The target is an SCP2 domain-containing protein from Bacillaceae.

Target sequence: MQQMFAQLVNNLNTNHVIKPLLRREAFILELDCEGKTFYLELKNGVFSVLTTTEDKNICLKGERCVLQDVLLGKVLLRHAKKKRTVEVHSSLRKLLLLESILHLVNVNEPAICKQCS

Starting nanobody, numbered sequentially along the chain: EVQLVESGGGLVQPGGSLRLSCAASGFTFSKDFMSWVRQAPGKGLEWIGRIDTYGDTNYNPSLKSLVTISRDNSKNTLYLQMNSLRAEDTATYYCARIHRYIVRQGGEHIQADYWGQGTTVTVSS

Here is the predicted structure of the unmutated complex.
Amino acid sequence: MQQMFAQLVNNLNTNHVIKPLLRREAFILELDCEGKTFYLELKNGVFSVLTTTEDKNICLKGERCVLQDVLLGKVLLRHAKKKRTVEVHSSLRKLLLLESILHLVNVNEPAICKQCS
Amino acid sequence: EVQLVESGGGLVQPGGSLRLSCAASGFTFSKDFMSWVRQAPGKGLEWIGRIDTYGDTNYNPSLKSLVTISRDNSKNTLYLQMNSLRAEDTATYYCARIHRYIVRQGGEHIQADYWGQGTTVTVSS
């Protein structure tokens, strides 16, 4: 999870195709992977990893393999929510924004997943 | 009153090994990411690596083969193991509590909110 997450964050910050989606957007994403939490902030067109926060706009909770599939764009976030394989707390607008970001970044610069069977 | 106190510095011969410790107090150590940073005399800060709350590490690629970062959450202590030391490893070594980091273009840029006073390592014959 950690190595894939680092690769994804690097791709998010270097991918030029997603930059129009990031303009004027800000959010904090909480990923709860089997009790381990990770925080990703979008602000001023830059993604940062936060160590803690109380201000979160999108919360995703699920098992490692399912969260990895969503983050790698293998499963659409709305599909995972509908099937209840990922617990999602978000406004609809931010959910669609995140889904679009994950799709575009992974089509152009896919992260490598090595630990799902 | 966050406090970070480094120890274990001193004089070591080239090719030697040294383990630095950082004692943490005044915060919940087990819930924070920690880092080691060094500063050679007259030079800027150089990031060594970080360790998350789960013990997973990431290192400066130029130092990766020489260093190992570990933590003992039961003792509120961060460690830096250094091997095969060279004269260019002479520096003041700091532990730091990370608040935020950015991953971009294969590098990490850390932002720390608390720093120790440092411990000096001198590598000389």
């Amino acid at each position: 999870m950690q190595q894939m997450f680092a690769q994804l964050v690097n791709n998010l910050n270097t991918n030029h195709v997603i930059k129009p989606l990031l303009r004027r957007e800000a959010f904090i994403l909480e990923l709860d992977c089997e009790g381990k939490t990770f925080y990703l902030e979008l602000k001023n067109g830059v993604f940062s990893v936060l160590t803690t926060t109380e201000d979160k706009n999108i919360c995703l909770k699920g098992e490692r393999c399912v969260l990895q599939d969503v983050l790698l764009g293998k499963v659409l976030l709305r599909h995972a929510k509908k099937k209840r394989t990922v617990e999602v707390h978000s406004s609809l607008r931010k959910l669609l924004l995140l889904e679009s970001i994950l799709h575009l970044v992974n089509v152009n610069e896919p992260a490598i997943c090595k630990q799902c069977s | 009153e966050v406090q970070l106190v480094e120890s274990g510095g001193g004089l070591v011969q080239p090719g030697g090994s040294l383990r630095l410790s950082c004692a943490a107090s005044g915060f919940t150590f087990s819930k924070d990411f920690m880092s080691w940073v060094r500063q050679a005399p007259g030079k800027g800060l150089e990031w060594i690596g970080r360790i998350d709350t789960y013990g997973d590490t990431n290192y400066n690629p130029s130092l990766k083969s020489l260093v190992t970062i570990s933590r003992d959450n039961s003792k509120n202590t961060l460690y830096l193991q250094m091997n095969s030391l060279r004269a260019e490893d002479t520096a003041t070594y700091y532990c730091a509590r990370i608040h935020r980091y950015i991953v971009r273009q294969g590098g990490e840029h850390i932002q720390a909110d608390y720093w120790g006073q440092g411990t000096t390592v001198t590598v000389s014959s």

Every structure and outcome here reflects a computational view of the interface rather than a laboratory measurement.

The first mutant puts isoleucine in place of Tyr101 and threonine in place of Val103, both in the binder's CDR3 loop. Tyr101 rests on target Val49 and pairs with its backbone, while Val103 lies against Val9 and Asn10 of a target helix. Predicted target binding is diminished. No reliable pose emerges, so lost ring packing and added polarity remain untested explanations. The starting design stays the incumbent, the best so far and the base for each new mutant.

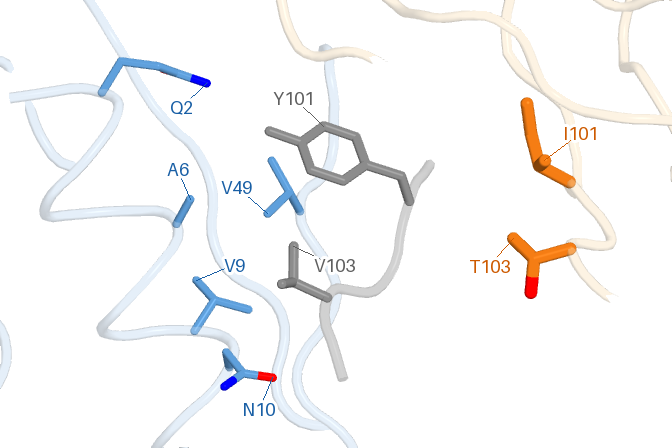
Isoleucine at 101 and threonine at 103 are overlaid on the earlier pose near target Val9, Asn10 and Val49, with old side chains gray, new ones orange and target residues blue. Throughout, dashed lines are the polar contacts of just the one model drawn; the description keeps to bonds found in a majority of the models.

Next, the binder takes leucine in place of Asp52 and threonine in place of Gly106. Asp52, in CDR2, grazes target Gln2, and the backbone of Gly106, in CDR3, hydrogen-bonds to target Asn10. The modelled hold on the target is looser, and the binder's placement is uncertain. The loop may need glycine's flexibility, but either mutation could be responsible.

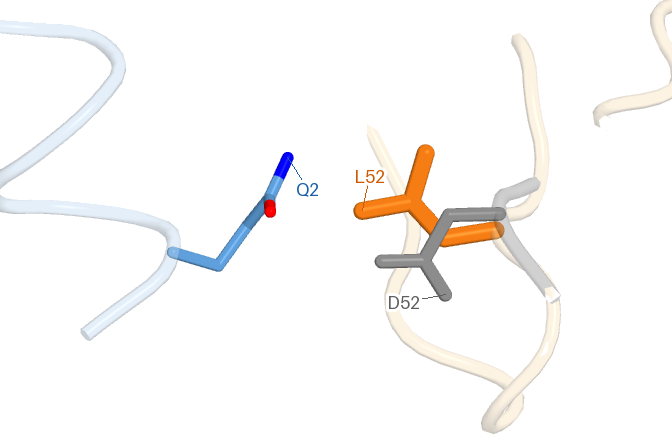
Leucine in place of Asp52 is overlaid on the earlier pose beside target Gln2.

Binder Arg50, in CDR2, also only brushes target Gln2. When serine replaces it, contact with the target should weaken. The mutant has no dependable pose, and so slight an original contact does not explain the result.

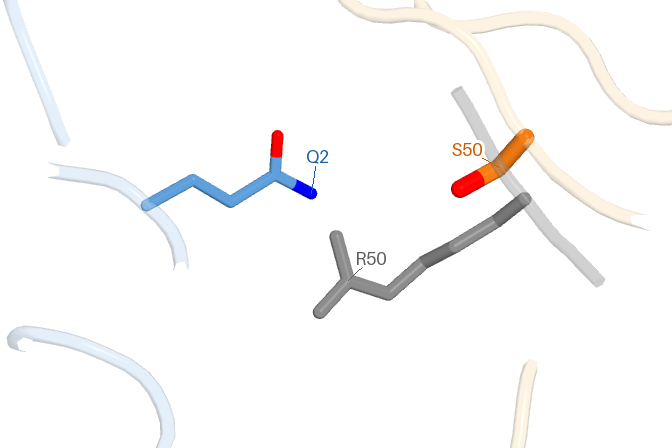
Serine in place of Arg50 is shown with target Gln2.

Now consider glutamine in place of binder Arg100 and tryptophan in place of Val103. Arg100 forms a salt bridge with target Glu41 and leans on strand residues Ser48 and Leu50; Val103 faces the helix. With both mutations, the complex is predicted to be less stable. Its geometry is unresolved, but glutamine cannot keep the charge pair, and tryptophan may be too bulky.

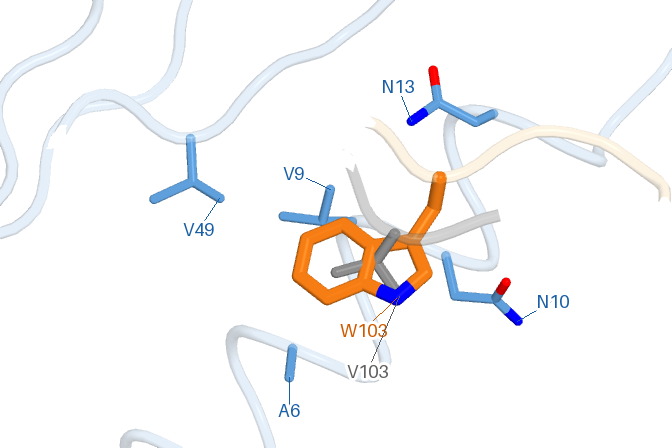
Tryptophan in place of Val103 is shown with target Ala6, Val9, Asn10, Asn13 and Val49.

Another CDR3 mutant has valine in place of Ile98, which skims target Thr51, and tyrosine in place of Arg100, the partner of target Glu41. Computed binding is diminished, with no trustworthy pose. Removal of the salt bridge is again a plausible cause, though it is not tested alone.

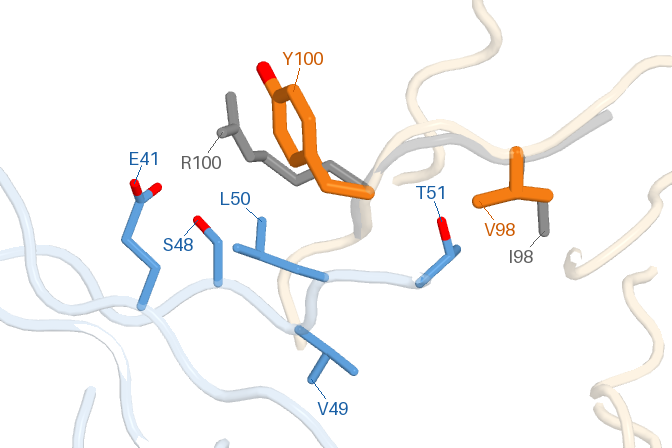
Valine at 98 and tyrosine at 100 are shown with target Glu41 and Ser48 through Thr51.

Take isoleucine in place of binder Val103 by itself. The valine touches target Val9 and Asn10, and its backbone hydrogen-bonds to Asn13. The predicted hold on the target is tighter, and this mutant becomes the incumbent. Isoleucine keeps those contacts and also reaches target Ala6. Its extra carbon probably covers more of the helix while preserving valine's branched, nonpolar character.

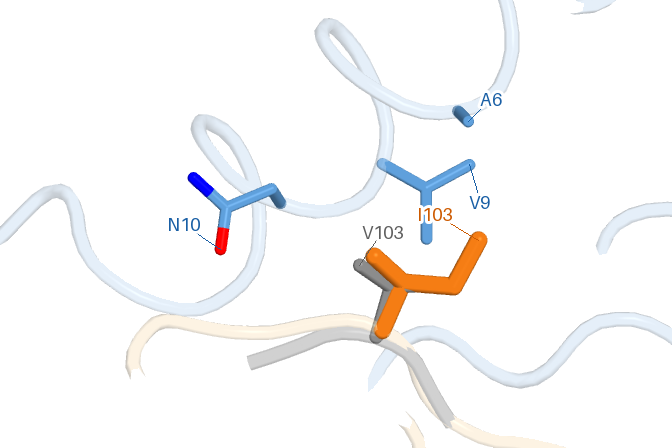
Isoleucine in place of Val103 is shown with target Ala6, Val9 and Asn10.

The next mutant puts phenylalanine in place of binder Tyr54 and returns Ile103, on the target helix, to valine. Tyr54, in CDR2, lies against target Lys36 and hydrogen-bonds to the backbone of Thr37. When both are applied, contact with the target should weaken. No clear pose results. Phenylalanine lacks the hydroxyl for that bond, but the return to valine could suffice to explain the decline.

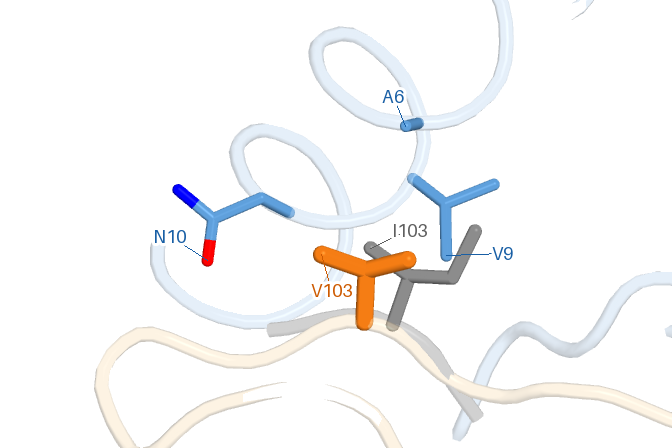
Valine in place of Ile103 is shown with target Ala6, Val9 and Asn10.

In the incumbent, Asp56 of CDR2 touches target Gln2 and forms a salt bridge with Lys36, while binder Ile98 rests on target Thr51. Assuming the binder acquires alanine in place of Asp56 and tryptophan in place of Ile98, the complex is expected to be far less stable. Without a settled pose, we can only suspect the lost charge pair, crowding by tryptophan, or both.

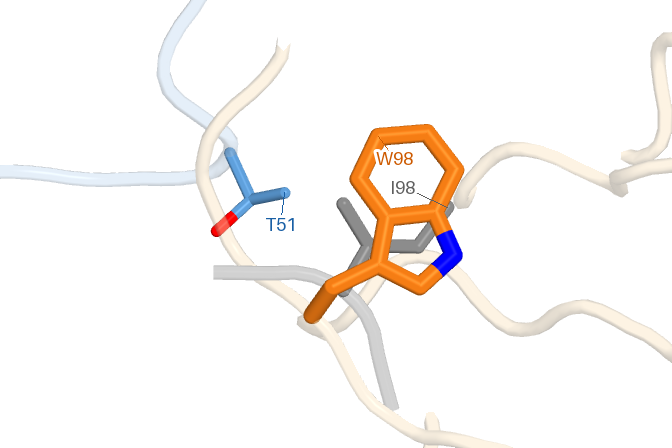
Tryptophan in place of Ile98 is shown with target Thr51.

Now the binder has phenylalanine in place of Tyr101, which sits on target Val49, and valine in place of Ile103, which spans target Ala6, Val9 and Asn10. Predicted binding is greatly diminished, and the pose is uncertain. Valine alone would merely restore the starting design, so the large drop suggests that the Tyr101 hydroxyl matters, although no modelled contact shows why.

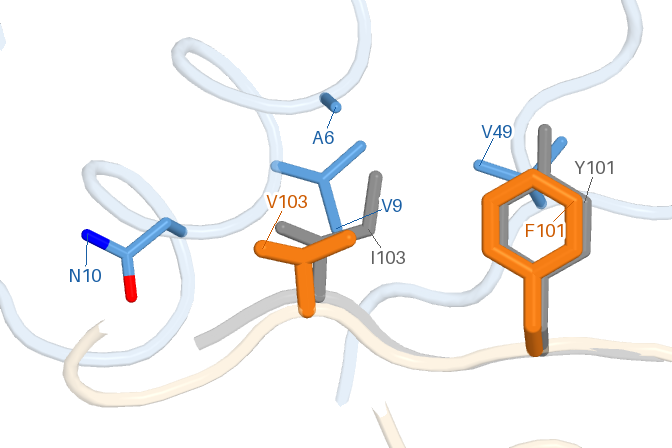
Phenylalanine at 101 and valine at 103 are shown with target Ala6, Val9, Asn10 and Val49.

Next come glycine in place of binder Asp56, the partner of target Lys36, and glutamate in place of the helix-facing Ile103. The computed hold is far looser, and the binder cannot be placed reliably. A charge beside nonpolar target Ala6 and Val9 is probably costly, and removing the aspartate may add to the damage.

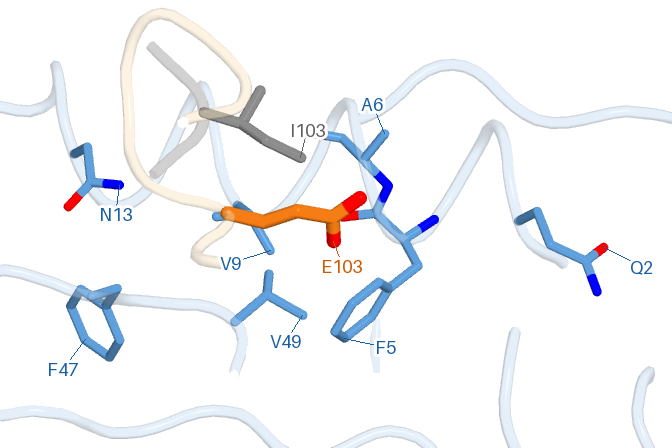
Glutamate in place of Ile103 is overlaid on the earlier pose among target residues including Phe5, Ala6, Val9 and Phe47.

Consider valine in place of binder Ile98 with tyrosine in place of Arg104. The old residues lie against target Thr51 and Asn13, respectively. When these mutations are applied, contact with the target should strengthen, and both pass into the incumbent. The Val98 backbone hydrogen-bonds to target Thr51, and Tyr104 covers target Asn13 and Thr14. The ring may suit this helical surface better than arginine, which in the starting design sits near the like charge of target Lys19. Neither mutation is isolated, however.

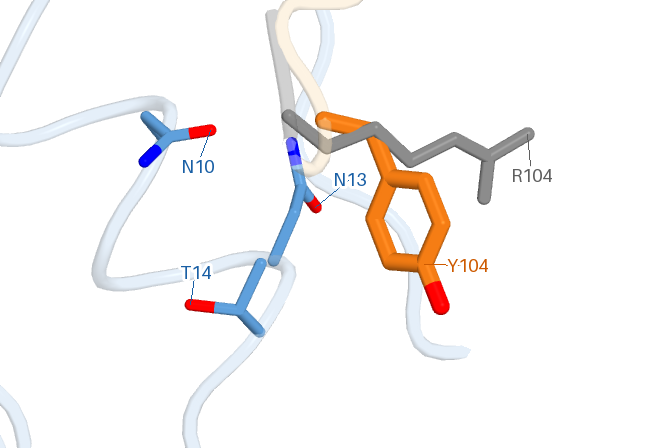
Tyrosine in place of Arg104 is shown with target Asn10, Asn13 and Thr14.

Binder Arg100 still pairs with target Glu41, and the backbone of binder Gln105 hydrogen-bonds to target Asn10. Given tyrosine in place of Arg100 and aspartate in place of Gln105, the complex is predicted to be less stable. Tyr100 keeps the packing on target Ser48 and Leu50, and Asp105 keeps the backbone bond. The salt bridge disappears, as does hydrogen bonding between binder His99 and target Thr51, which points to a poorer grip on the strands.

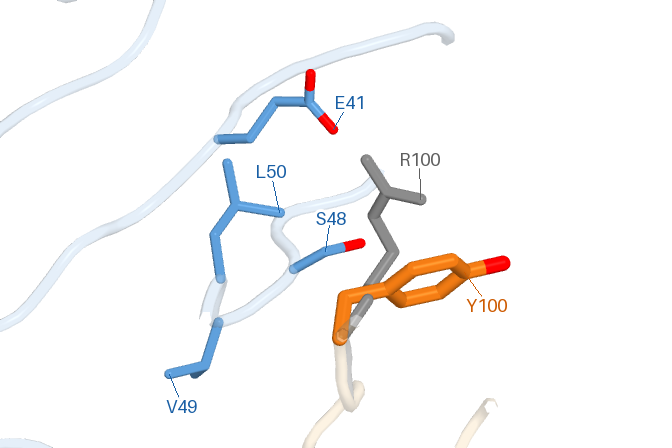
Tyrosine in place of Arg100 is shown with target Glu41, Ser48, Val49 and Leu50.

Another mutant carries glutamate in place of Tyr54, which meets target Lys36 and Thr37, and leucine in place of Ile102, which meets target Val46 and Ser48. Modelled binding is sharply diminished, leaving no credible pose. A potential charge pair with Lys36 apparently cannot make up for losing the ring, changing the branching at 102, or both.

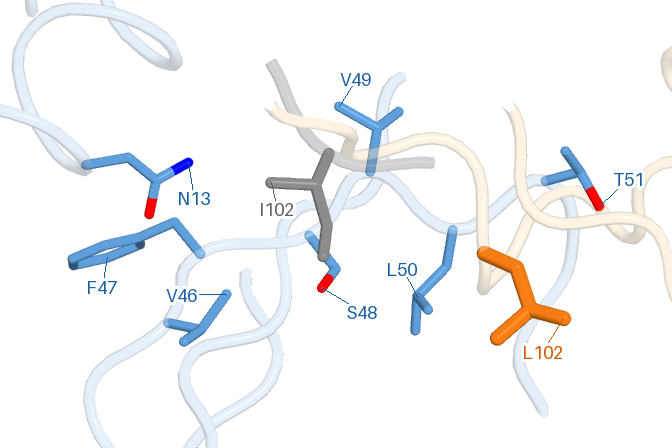
Leucine in place of Ile102 is overlaid on the earlier pose near target Asn13 and Val46 through Thr51.

Now put phenylalanine in place of binder Tyr104 and histidine in place of Gly107. Tyr104 covers target Asn13 and Thr14, whereas Gly107 makes no lasting target contact. The predicted hold is far tighter, making this the incumbent. Phe104 touches the same residues, and His107 finds no steady partner on the target. Elsewhere, Phe33 of CDR1 gains packing on target Val49 and Leu50, and the binder's Gln105 backbone bonds to target Thr14. Binder His99 loses some bonding to target Thr51, and Arg100 leaves target Ser48. The loops may be settling into a better fit, but the credit cannot be divided.

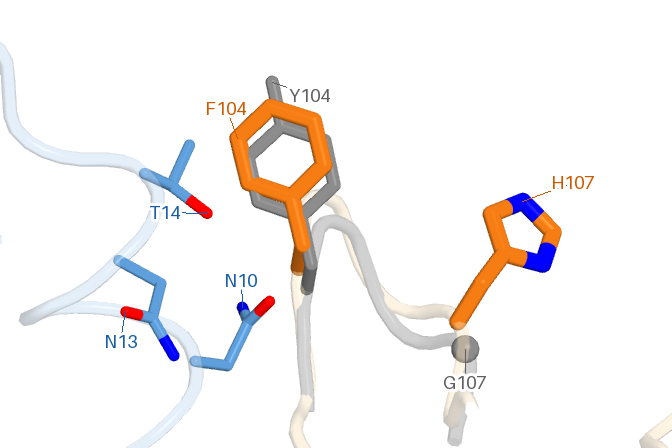
Phenylalanine at 104 and histidine at 107 are shown with target Asn10, Asn13 and Thr14.

The binder next takes glutamine in place of Ile103, which lies on target Ala6, Val9 and Asn10, and leucine in place of Gln105, whose backbone bonds to target Asn10 and Thr14. With both applied, contact should weaken greatly. Gln103 keeps the same neighbours, while Leu105 trades the Thr14 bond for packing. Burying a polar amide at 103 is a likely penalty, and the lost bond may contribute.

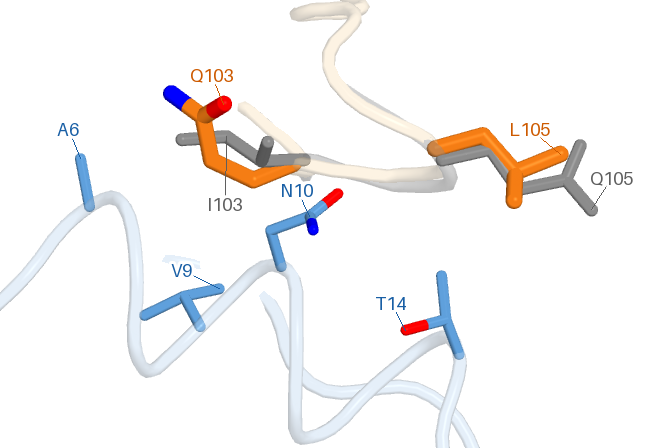
Glutamine at 103 and leucine at 105 are shown with target Ala6, Val9, Asn10 and Thr14.

Binder Tyr101 meets target Val49 through both packing and backbone pairing. Assuming leucine alone takes its place, the complex is expected to be far less stable. Leu101 keeps both interactions, yet binder Phe33, Ile102 and Gln105 lose contacts with target Leu50, Ser48 and Thr14, respectively. New contacts from binder Asp32 to target Thr51 and from Arg100 to target Ser48 do not compensate. Tyrosine may brace the surrounding interface, consistent with the declines in mutants carrying isoleucine or phenylalanine here.

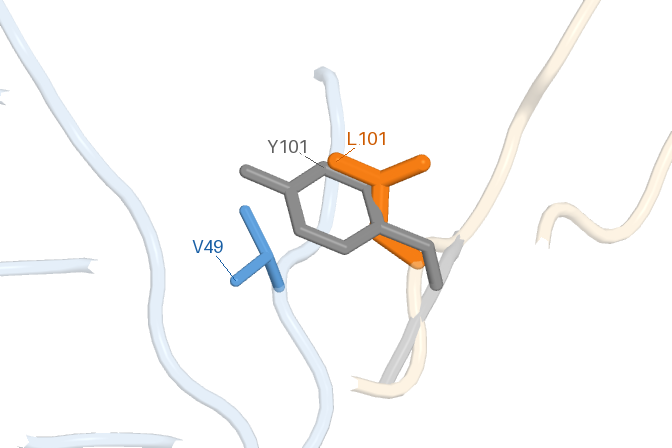
Leucine in place of Tyr101 is shown with target Val49.

The best design overall carries valine in place of Ile98, isoleucine in place of Val103, phenylalanine in place of Arg104 and histidine in place of Gly107. It is predicted to bind far better than the start, with a confidently modelled interface.

Final sequence: EVQLVESGGGLVQPGGSLRLSCAASGFTFSKDFMSWVRQAPGKGLEWIGRIDTYGDTNYNPSLKSLVTISRDNSKNTLYLQMNSLRAEDTATYYCARVHRYIIFQGHEHIQADYWGQGTTVTVSS

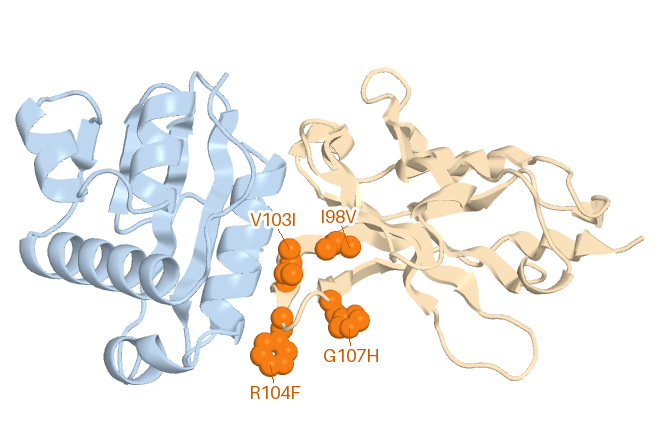
The whole final complex shows the target in pale blue and the binder in pale orange, with side chains that differ from the start as orange spheres.

Against this target, the predictions favor a CDR3 that bridges strand and helix. On the strand side, the backbones of binder residues 99 and 101 pair with target Thr51 and Val49. The preferred side chains are arginine at 100 for target Glu41, tyrosine at 101 and, less certainly, isoleucine at 102. On the helix side, they are isoleucine at 103 and an aromatic ring at 104, best as phenylalanine alongside Val98 and His107. The binder backbone at 103, 105 and 106 should stay within hydrogen-bonding reach of target Asn10, Asn13 and Thr14. Binder Phe33, Tyr54 and Asp56 add supporting contacts.

The predictions argue against serine at 50 and leucine at 101, each tested alone. Paired mutations also caution against polar, charged or very large side chains at 103, losing the charge at 56 or 100, replacing Tyr54, and adding bulk at 98.